A nanobody against aspartate carbamoyltransferase

This site on aspartate carbamoyltransferase from Burkholderiales posed a problem of mixed chemistry. A leucine, a tyrosine and a histidine lay on its strands, while the neighbouring loops carried aspartates. A binder had to cover the nonpolar surface and also find partners for any polar groups that it shielded from water.

Target sequence: MRFTLTALTLFAAANVWAGQPHGALERRQETVAQRGAEVMPFELAATVHMFKKTADGGIQQVVARDRSDATQIRLIRRHLREIQQEFMRRDFSSPATIHGNDMPGLATLRNAKPDELLVYYRNVAAGAELVYHGSDAETIKAVHQWFDAQVSDHGADAIEMHHHHSK

Starting nanobody sequence: QVQLQESGGGLVQAGGSLRLSCAVSGITFSLYAMYWYRQAPGKQRELVAIILPEGFTYYADSAKGRFTISRDNTKNTVYLQMDNLKPEDTAVYYCNARLIDVKYWGQGTQVTVSS

Predicted structure:
Amino acid sequence: MRFTLTALTLFAAANVWAGQPHGALERRQETVAQRGAEVMPFELAATVHMFKKTADGGIQQVVARDRSDATQIRLIRRHLREIQQEFMRRDFSSPATIHGNDMPGLATLRNAKPDELLVYYRNVAAGAELVYHGSDAETIKAVHQWFDAQVSDHGADAIEMHHHHSK
Amino acid sequence: QVQLQESGGGLVQAGGSLRLSCAVSGITFSLYAMYWYRQAPGKQRELVAIILPEGFTYYADSAKGRFTISRDNTKNTVYLQMDNLKPEDTAVYYCNARLIDVKYWGQGTQVTVSS
């Protein structure tokens, strides 16, 4: 399934967790990039991380900026398959290593039973995506909160997507 | 006036097969995730399988490799094909429909597997 970006708007406004000054956000984003380079097999600067909140959860898509870079595409797909399996057993250690254990929404996702949160994998052009399905409002809200925090932490390497019909 | 009506249960010998159905009315079926649960006497209700609107499936460990969940959105029906049945599969099987906070339960259908 291919994403068509019909109304992508990148706002330069800081997507800061409550109470953080702007300089702290820049240091945090640098720390996240450094830790990401140690954890992820692909280069963060060579990829785009897109986060779309949906009515019943969300979609996290990772694609190579260079569509001809077969190596980055393979690394993205392998990594996303691995983390799909980790998240289904509620092992969020990879993102926790990168972002810390106190991300908004993460505690709820870690404690979700199989019938409360499902995560599944799909290939897309130049990469892959994970689809998050929450079975109740609390779990859906946690996915949304966690997505917002990830967009804030990654800065220019991540995009939050909005559609009129995505809700 | 939402209704979930299970059928297809019964008595079957170990090693046999049954196909459960759950016919759903009163909702826009294609928007709902569909679940099968089961409950044996004296035990807690447990998840068996899930099918999402877009077709992704999940199975509990006890069901993997033996059970198959499927759905037909034109008939507003979810199915559970149960193969290689064992006495420990004896339970009342319930279907459940979910969309966000909205949850509906069926009345259940008895499955009894004799040794």

All structures and effects on binding described here came from computational prediction, not from experiment. Numbering runs sequentially along each chain and follows no antibody scheme.

In the starting model, the nanobody's CDR2 covered the target's strands, three parts of the nanobody (CDR1, the framework and CDR3) made polar contacts with target Asp115, and CDR3 also reached a helix. Each candidate carried one mutation and was compared with its parent, the best design up to that point.

1. L52E, in CDR2, scored far below the starting design. Leu52 had packed against target Leu118, Tyr120 and His133, whereas the glutamate candidate had no reliable binding pose. Burying a carboxylate in this largely nonpolar patch was probably costly.

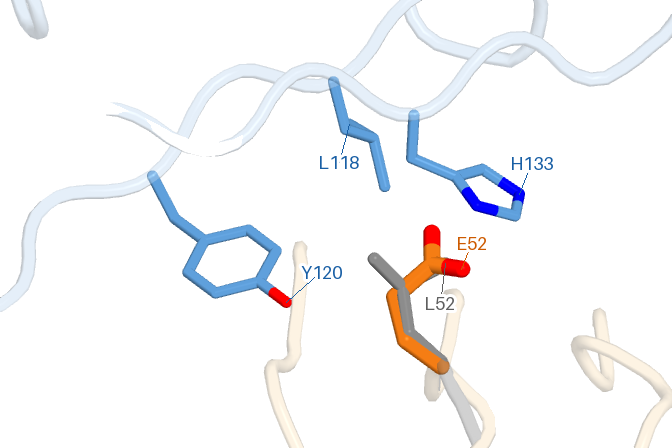
L52E overlaid on the parent's pose, with the old side chain in gray, the new one in orange, and target Leu118, Tyr120 and His133 in blue. Each close-up shows one of several predicted models, with close polar atoms joined by dashes; the text counts only contacts that most of the models share.

2. L52Q also scored far below the parent. No dependable complex emerged to replace the leucine's packing on the target's strands. Because glutamine is neutral, charge alone could not explain both losses, and polarity or shape seemed to matter.

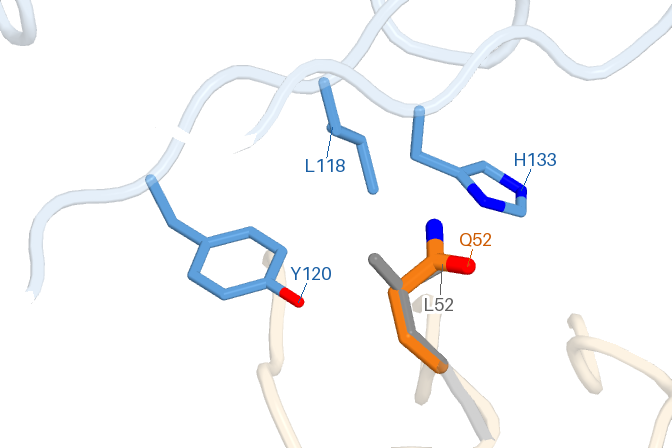
L52Q overlaid on the parent's pose, beside target Leu118, Tyr120 and His133.

3. With Y35P, in CDR1, the candidate scored far below the parent. Tyr35 had rested against target Asp115 and hydrogen-bonded to its backbone, but the mutant's placement was uncertain. Proline lacks the hydroxyl and aromatic ring for those contacts, and it may also have distorted the nanobody's backbone.

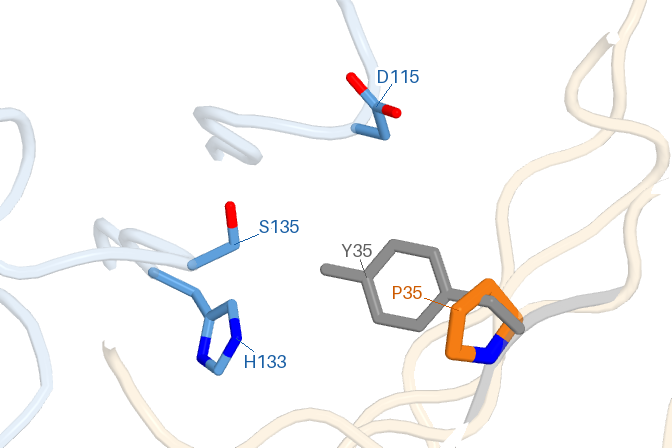
Y35P overlaid on the parent's pose, near target Asp115, His133 and Ser135.

4. F56Y, in CDR2, scored above the parent and was carried forward. Tyr56 lay against target Leu118 and Tyr120, just as Phe56 had. Its hydroxyl may have suited a partly exposed position while the ring preserved the packing, but no new hydrogen bond from this residue explained the gain.

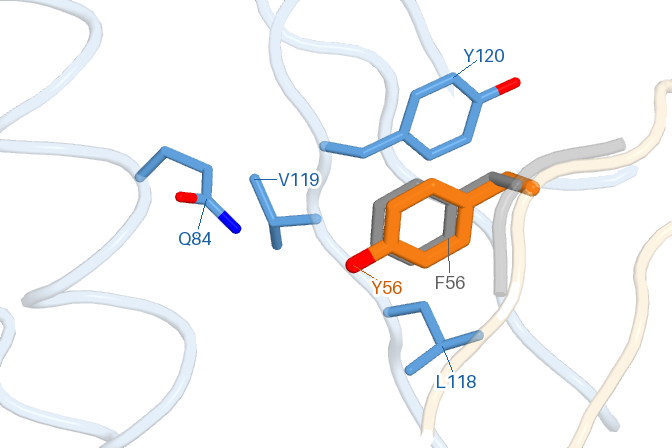
F56Y with target Gln84, Leu118, Val119 and Tyr120.

5. Y56M scored far below the new parent. The tyrosine's fit against target Leu118 and Tyr120 gave way to an unresolved pose. Methionine is hydrophobic but flexible, which suggested that nonpolar character could not stand in for a flat ring.

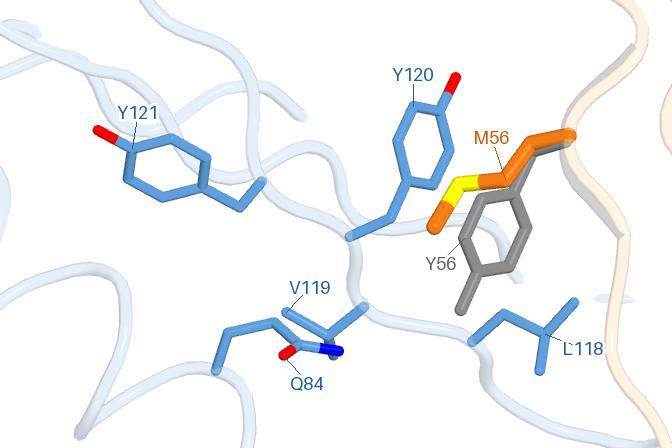
Y56M overlaid on the parent's pose, near target Gln84, Leu118 and Tyr120.

6. Y56R likewise scored far below the parent. The candidate could not be placed with confidence. Arginine has a planar tip, but it would have brought a charge to the spot where the ring had covered target Leu118 and Tyr120, probably a poor exchange.

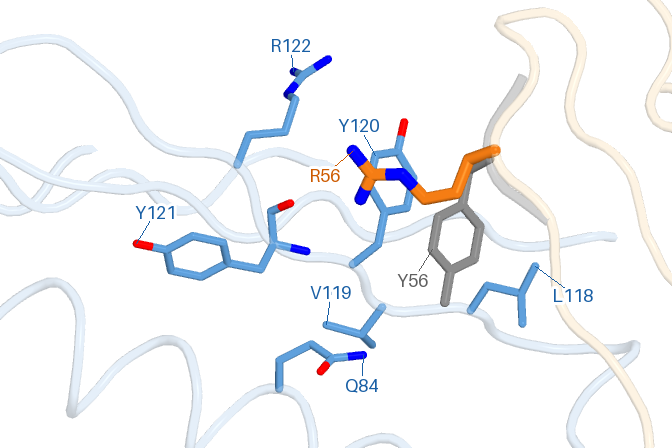
Y56R overlaid on the parent's pose, near target Leu118, Tyr120 and Arg122.

7. In CDR3, R98Y scored far below the parent. Arg98 had formed a salt bridge with target Asp115 and a hydrogen bond to its backbone; with tyrosine, the prediction did not settle on a pose. The missing positive charge, the bulky ring or both may have been responsible.

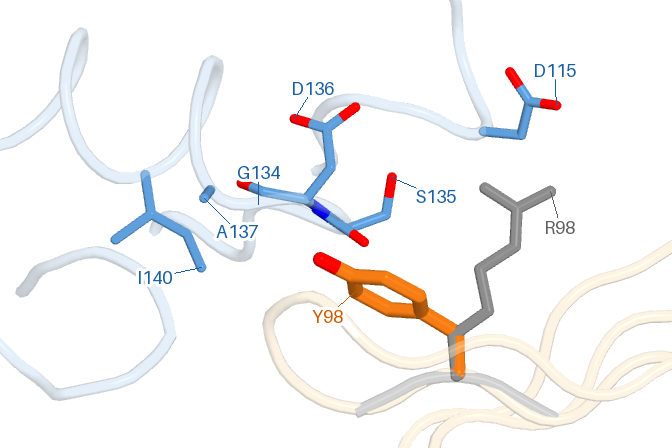
R98Y overlaid on the parent's pose, near target Asp115, Ser135 and Asp136.

8. The Y56Q candidate scored far below the parent. Without the ring against target Leu118 and Tyr120, the binding geometry was again doubtful. Nonpolar, charged and neutral polar replacements had now all lost, pointing to a preference for an aromatic residue.

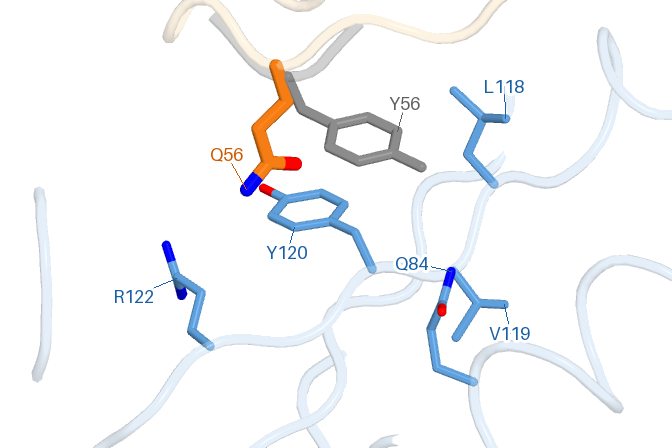
Y56Q overlaid on the parent's pose, near target Gln84, Leu118 and Tyr120.

9. E54N, in CDR2, scored far below the parent. Glu54 had both touched target Tyr120 and hydrogen-bonded to it, and the mutant gave no trustworthy pose. Asparagine is shorter and uncharged, so it may have lacked the reach or acceptor strength for that bond.

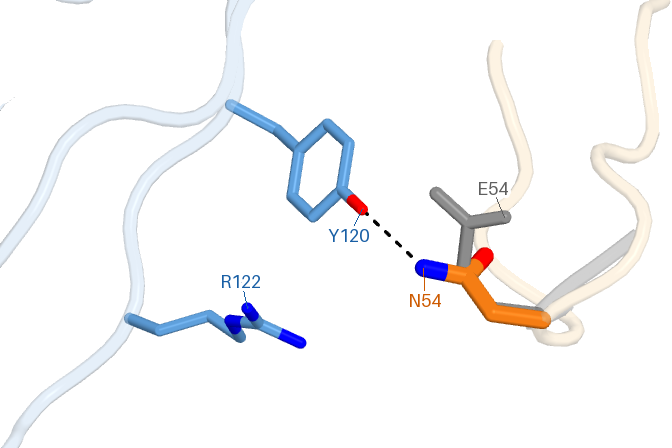
E54N with target Tyr120 and Arg122.

10. Y58H, also in CDR2, scored below the parent. Tyr58 had spanned target Met88, Pro114 and Leu118, all nonpolar. The smaller, more polar histidine ring probably covered them less well, although the pose was too uncertain to show this.

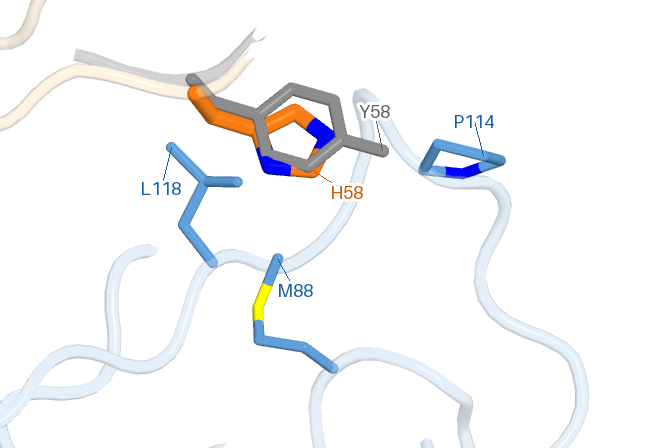
Y58H with target Met88, Pro114 and Leu118.

11. L52I scored far below the parent. Isoleucine matches leucine in size and hydrophobicity, yet no convincing fit to target Leu118, Tyr120 and His133 remained. Its branch lies closer to the backbone, so this position appeared to select for shape as well as chemistry.

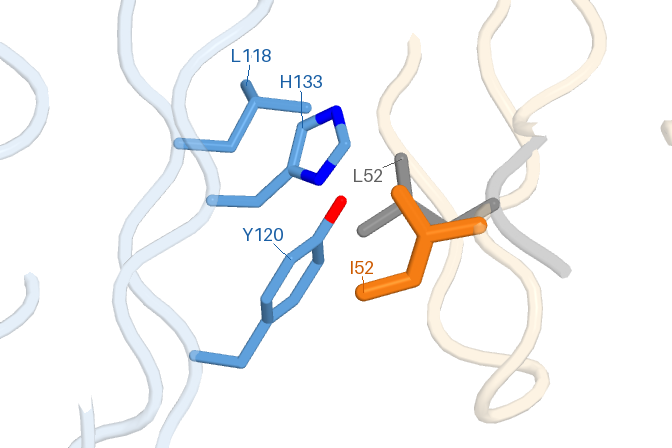
L52I with target Leu118, Tyr120 and His133.

12. With Y58R, the score fell far below the parent's. No reliable arrangement of the two chains was found. A flexible, charged side chain was presumably a poor substitute for the ring over target Met88, Pro114 and Leu118.

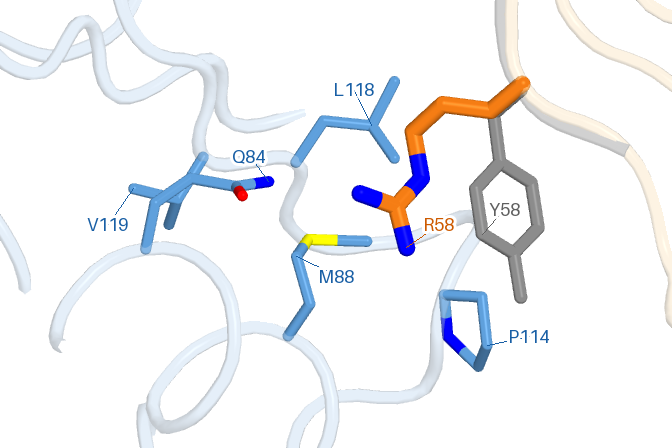
Y58R overlaid on the parent's pose, near target Met88, Pro114 and Leu118.

13. E54G scored far below the parent. It removed the side chain that had engaged target Tyr120 and left the pose undetermined. Glycine may also have loosened CDR2, but loss of the carboxylate was the explanation it shared with E54N.

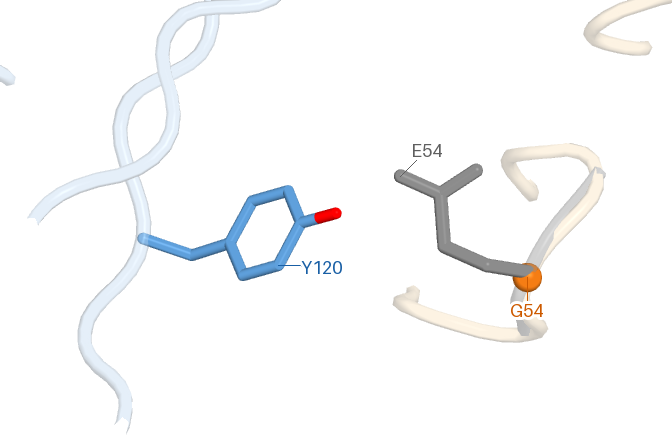
E54G with target Tyr120.

14. The candidate bearing Y58V scored far below the parent. Its position on the target was unclear. Although nonpolar, valine was probably too short to span target Met88, Pro114 and Leu118. Histidine had cost the least of the three replacements, consistent with a preference for a ring.

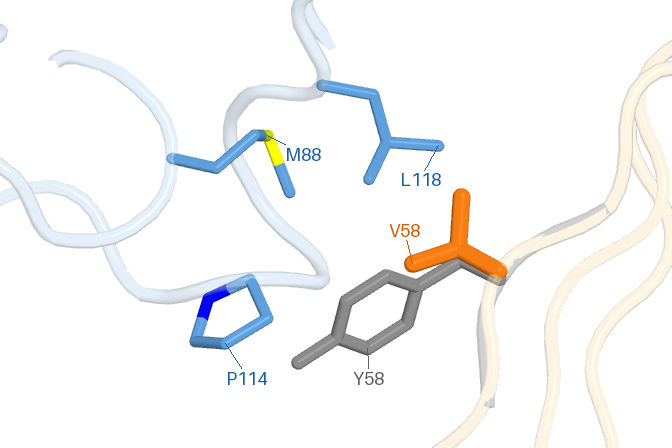
Y58V overlaid on the parent's pose, near target Met88, Pro114 and Leu118.

15. R98K scored above the parent and was kept alongside F56Y. Where Arg98 had made a salt bridge and a hydrogen bond with target Asp115, Lys98 only grazed Asp115 and Ser135, so the contacts did not explain the gain. Taken with R98Y, the result suggested that a flexible, positive side chain suited this position even without a steady salt bridge.

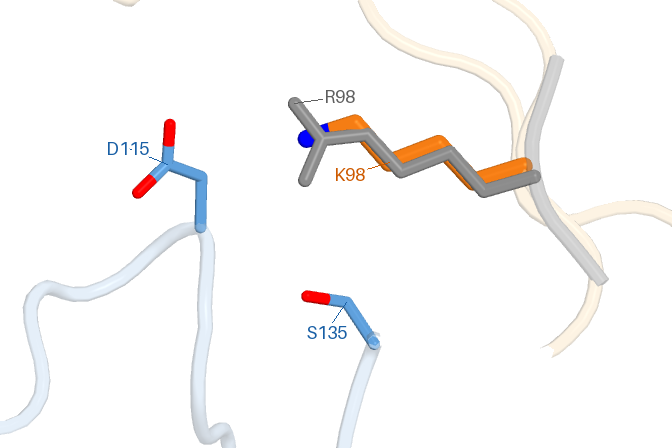
R98K with target Asp115 and Ser135.

16. K103R, in CDR3, scored far below this parent. Lys103 had made no persistent contact with the target, yet the arginine candidate lacked a dependable pose. No lost contact of Lys103 accounted for this, and an indirect effect on the loop was possible.

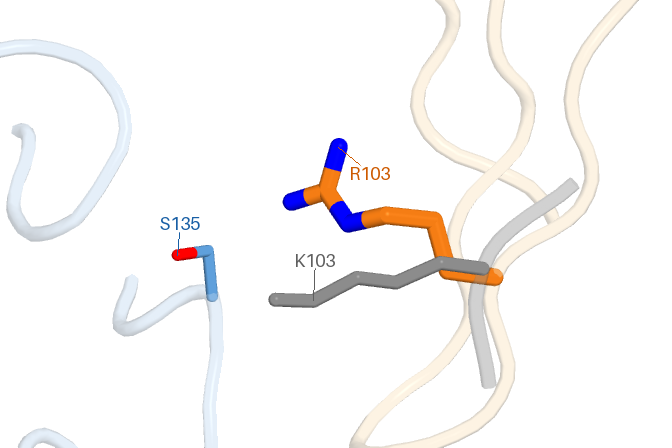
K103R with target Ser135.

17. L99R, also in CDR3, scored far above the parent and was carried forward. Neither Leu99 nor Arg99 touched the target consistently, so direct contact offered no explanation. Arginine might have altered the loop's conformation or improved its attraction to the target's aspartates from a distance.

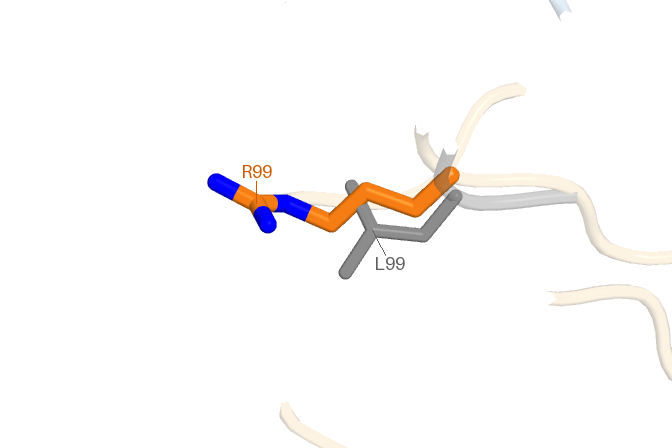
L99R, with no target residue close enough to be drawn.

18. K103R, repeated on the parent containing Arg99, scored below it. Position 103 had no lasting target contact with either side chain. Nanobody Lys98 gained packing against target Ser135, a reminder that an added contact need not improve a design overall.

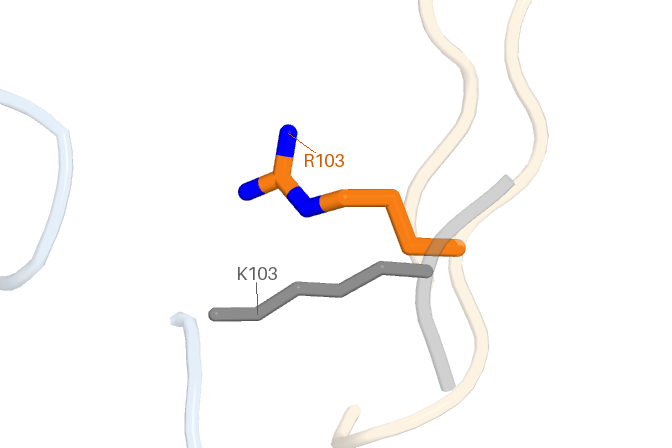
K103R, with no target residue near enough to be shown.

The best design was candidate 17, which combined F56Y, R98K and L99R. It scored far above the starting nanobody, and its interface was predicted with confidence.

Final nanobody sequence: QVQLQESGGGLVQAGGSLRLSCAVSGITFSLYAMYWYRQAPGKQRELVAIILPEGYTYYADSAKGRFTISRDNTKNTVYLQMDNLKPEDTAVYYCNAKRIDVKYWGQGTQVTVSS

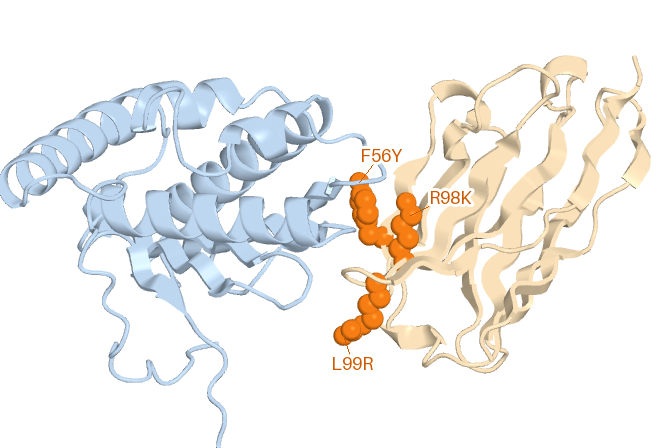
The final complex, with the target in pale blue, the nanobody in pale orange and the side chains changed by F56Y, R98K and L99R as orange spheres.

The predictions favored a binder whose CDR2 fitted the target's strands closely. That meant leucine at 52 against target Leu118, Tyr120 and His133, glutamate at 54 bonded to target Tyr120, and aromatic rings, preferably tyrosines, at 56 and 58. Nanobody Tyr35, Tyr37, Leu47 and Ile50 surrounded target Asp115, with Tyr37 supplying a hydrogen bond. In CDR3, Ile100 leaned on target Ile140 and shared a backbone hydrogen bond with target Asp136, while Asp101 bonded to the backbone of target Ala137. Of these last six nanobody positions only 35 was varied, so the preferences of the others remained untested.

The predictions also favored lysine at 98, arginine at 99 and lysine at 103, although none held a steady target contact in the final model. They disfavored proline at 35, polar or beta-branched residues at 52, loss of the carboxylate at 54, non-aromatic residues at 56 and 58, and tyrosine at 98. Even conservative exchanges shifted predicted binding in both directions, so chemical similarity alone was a poor guide on this surface.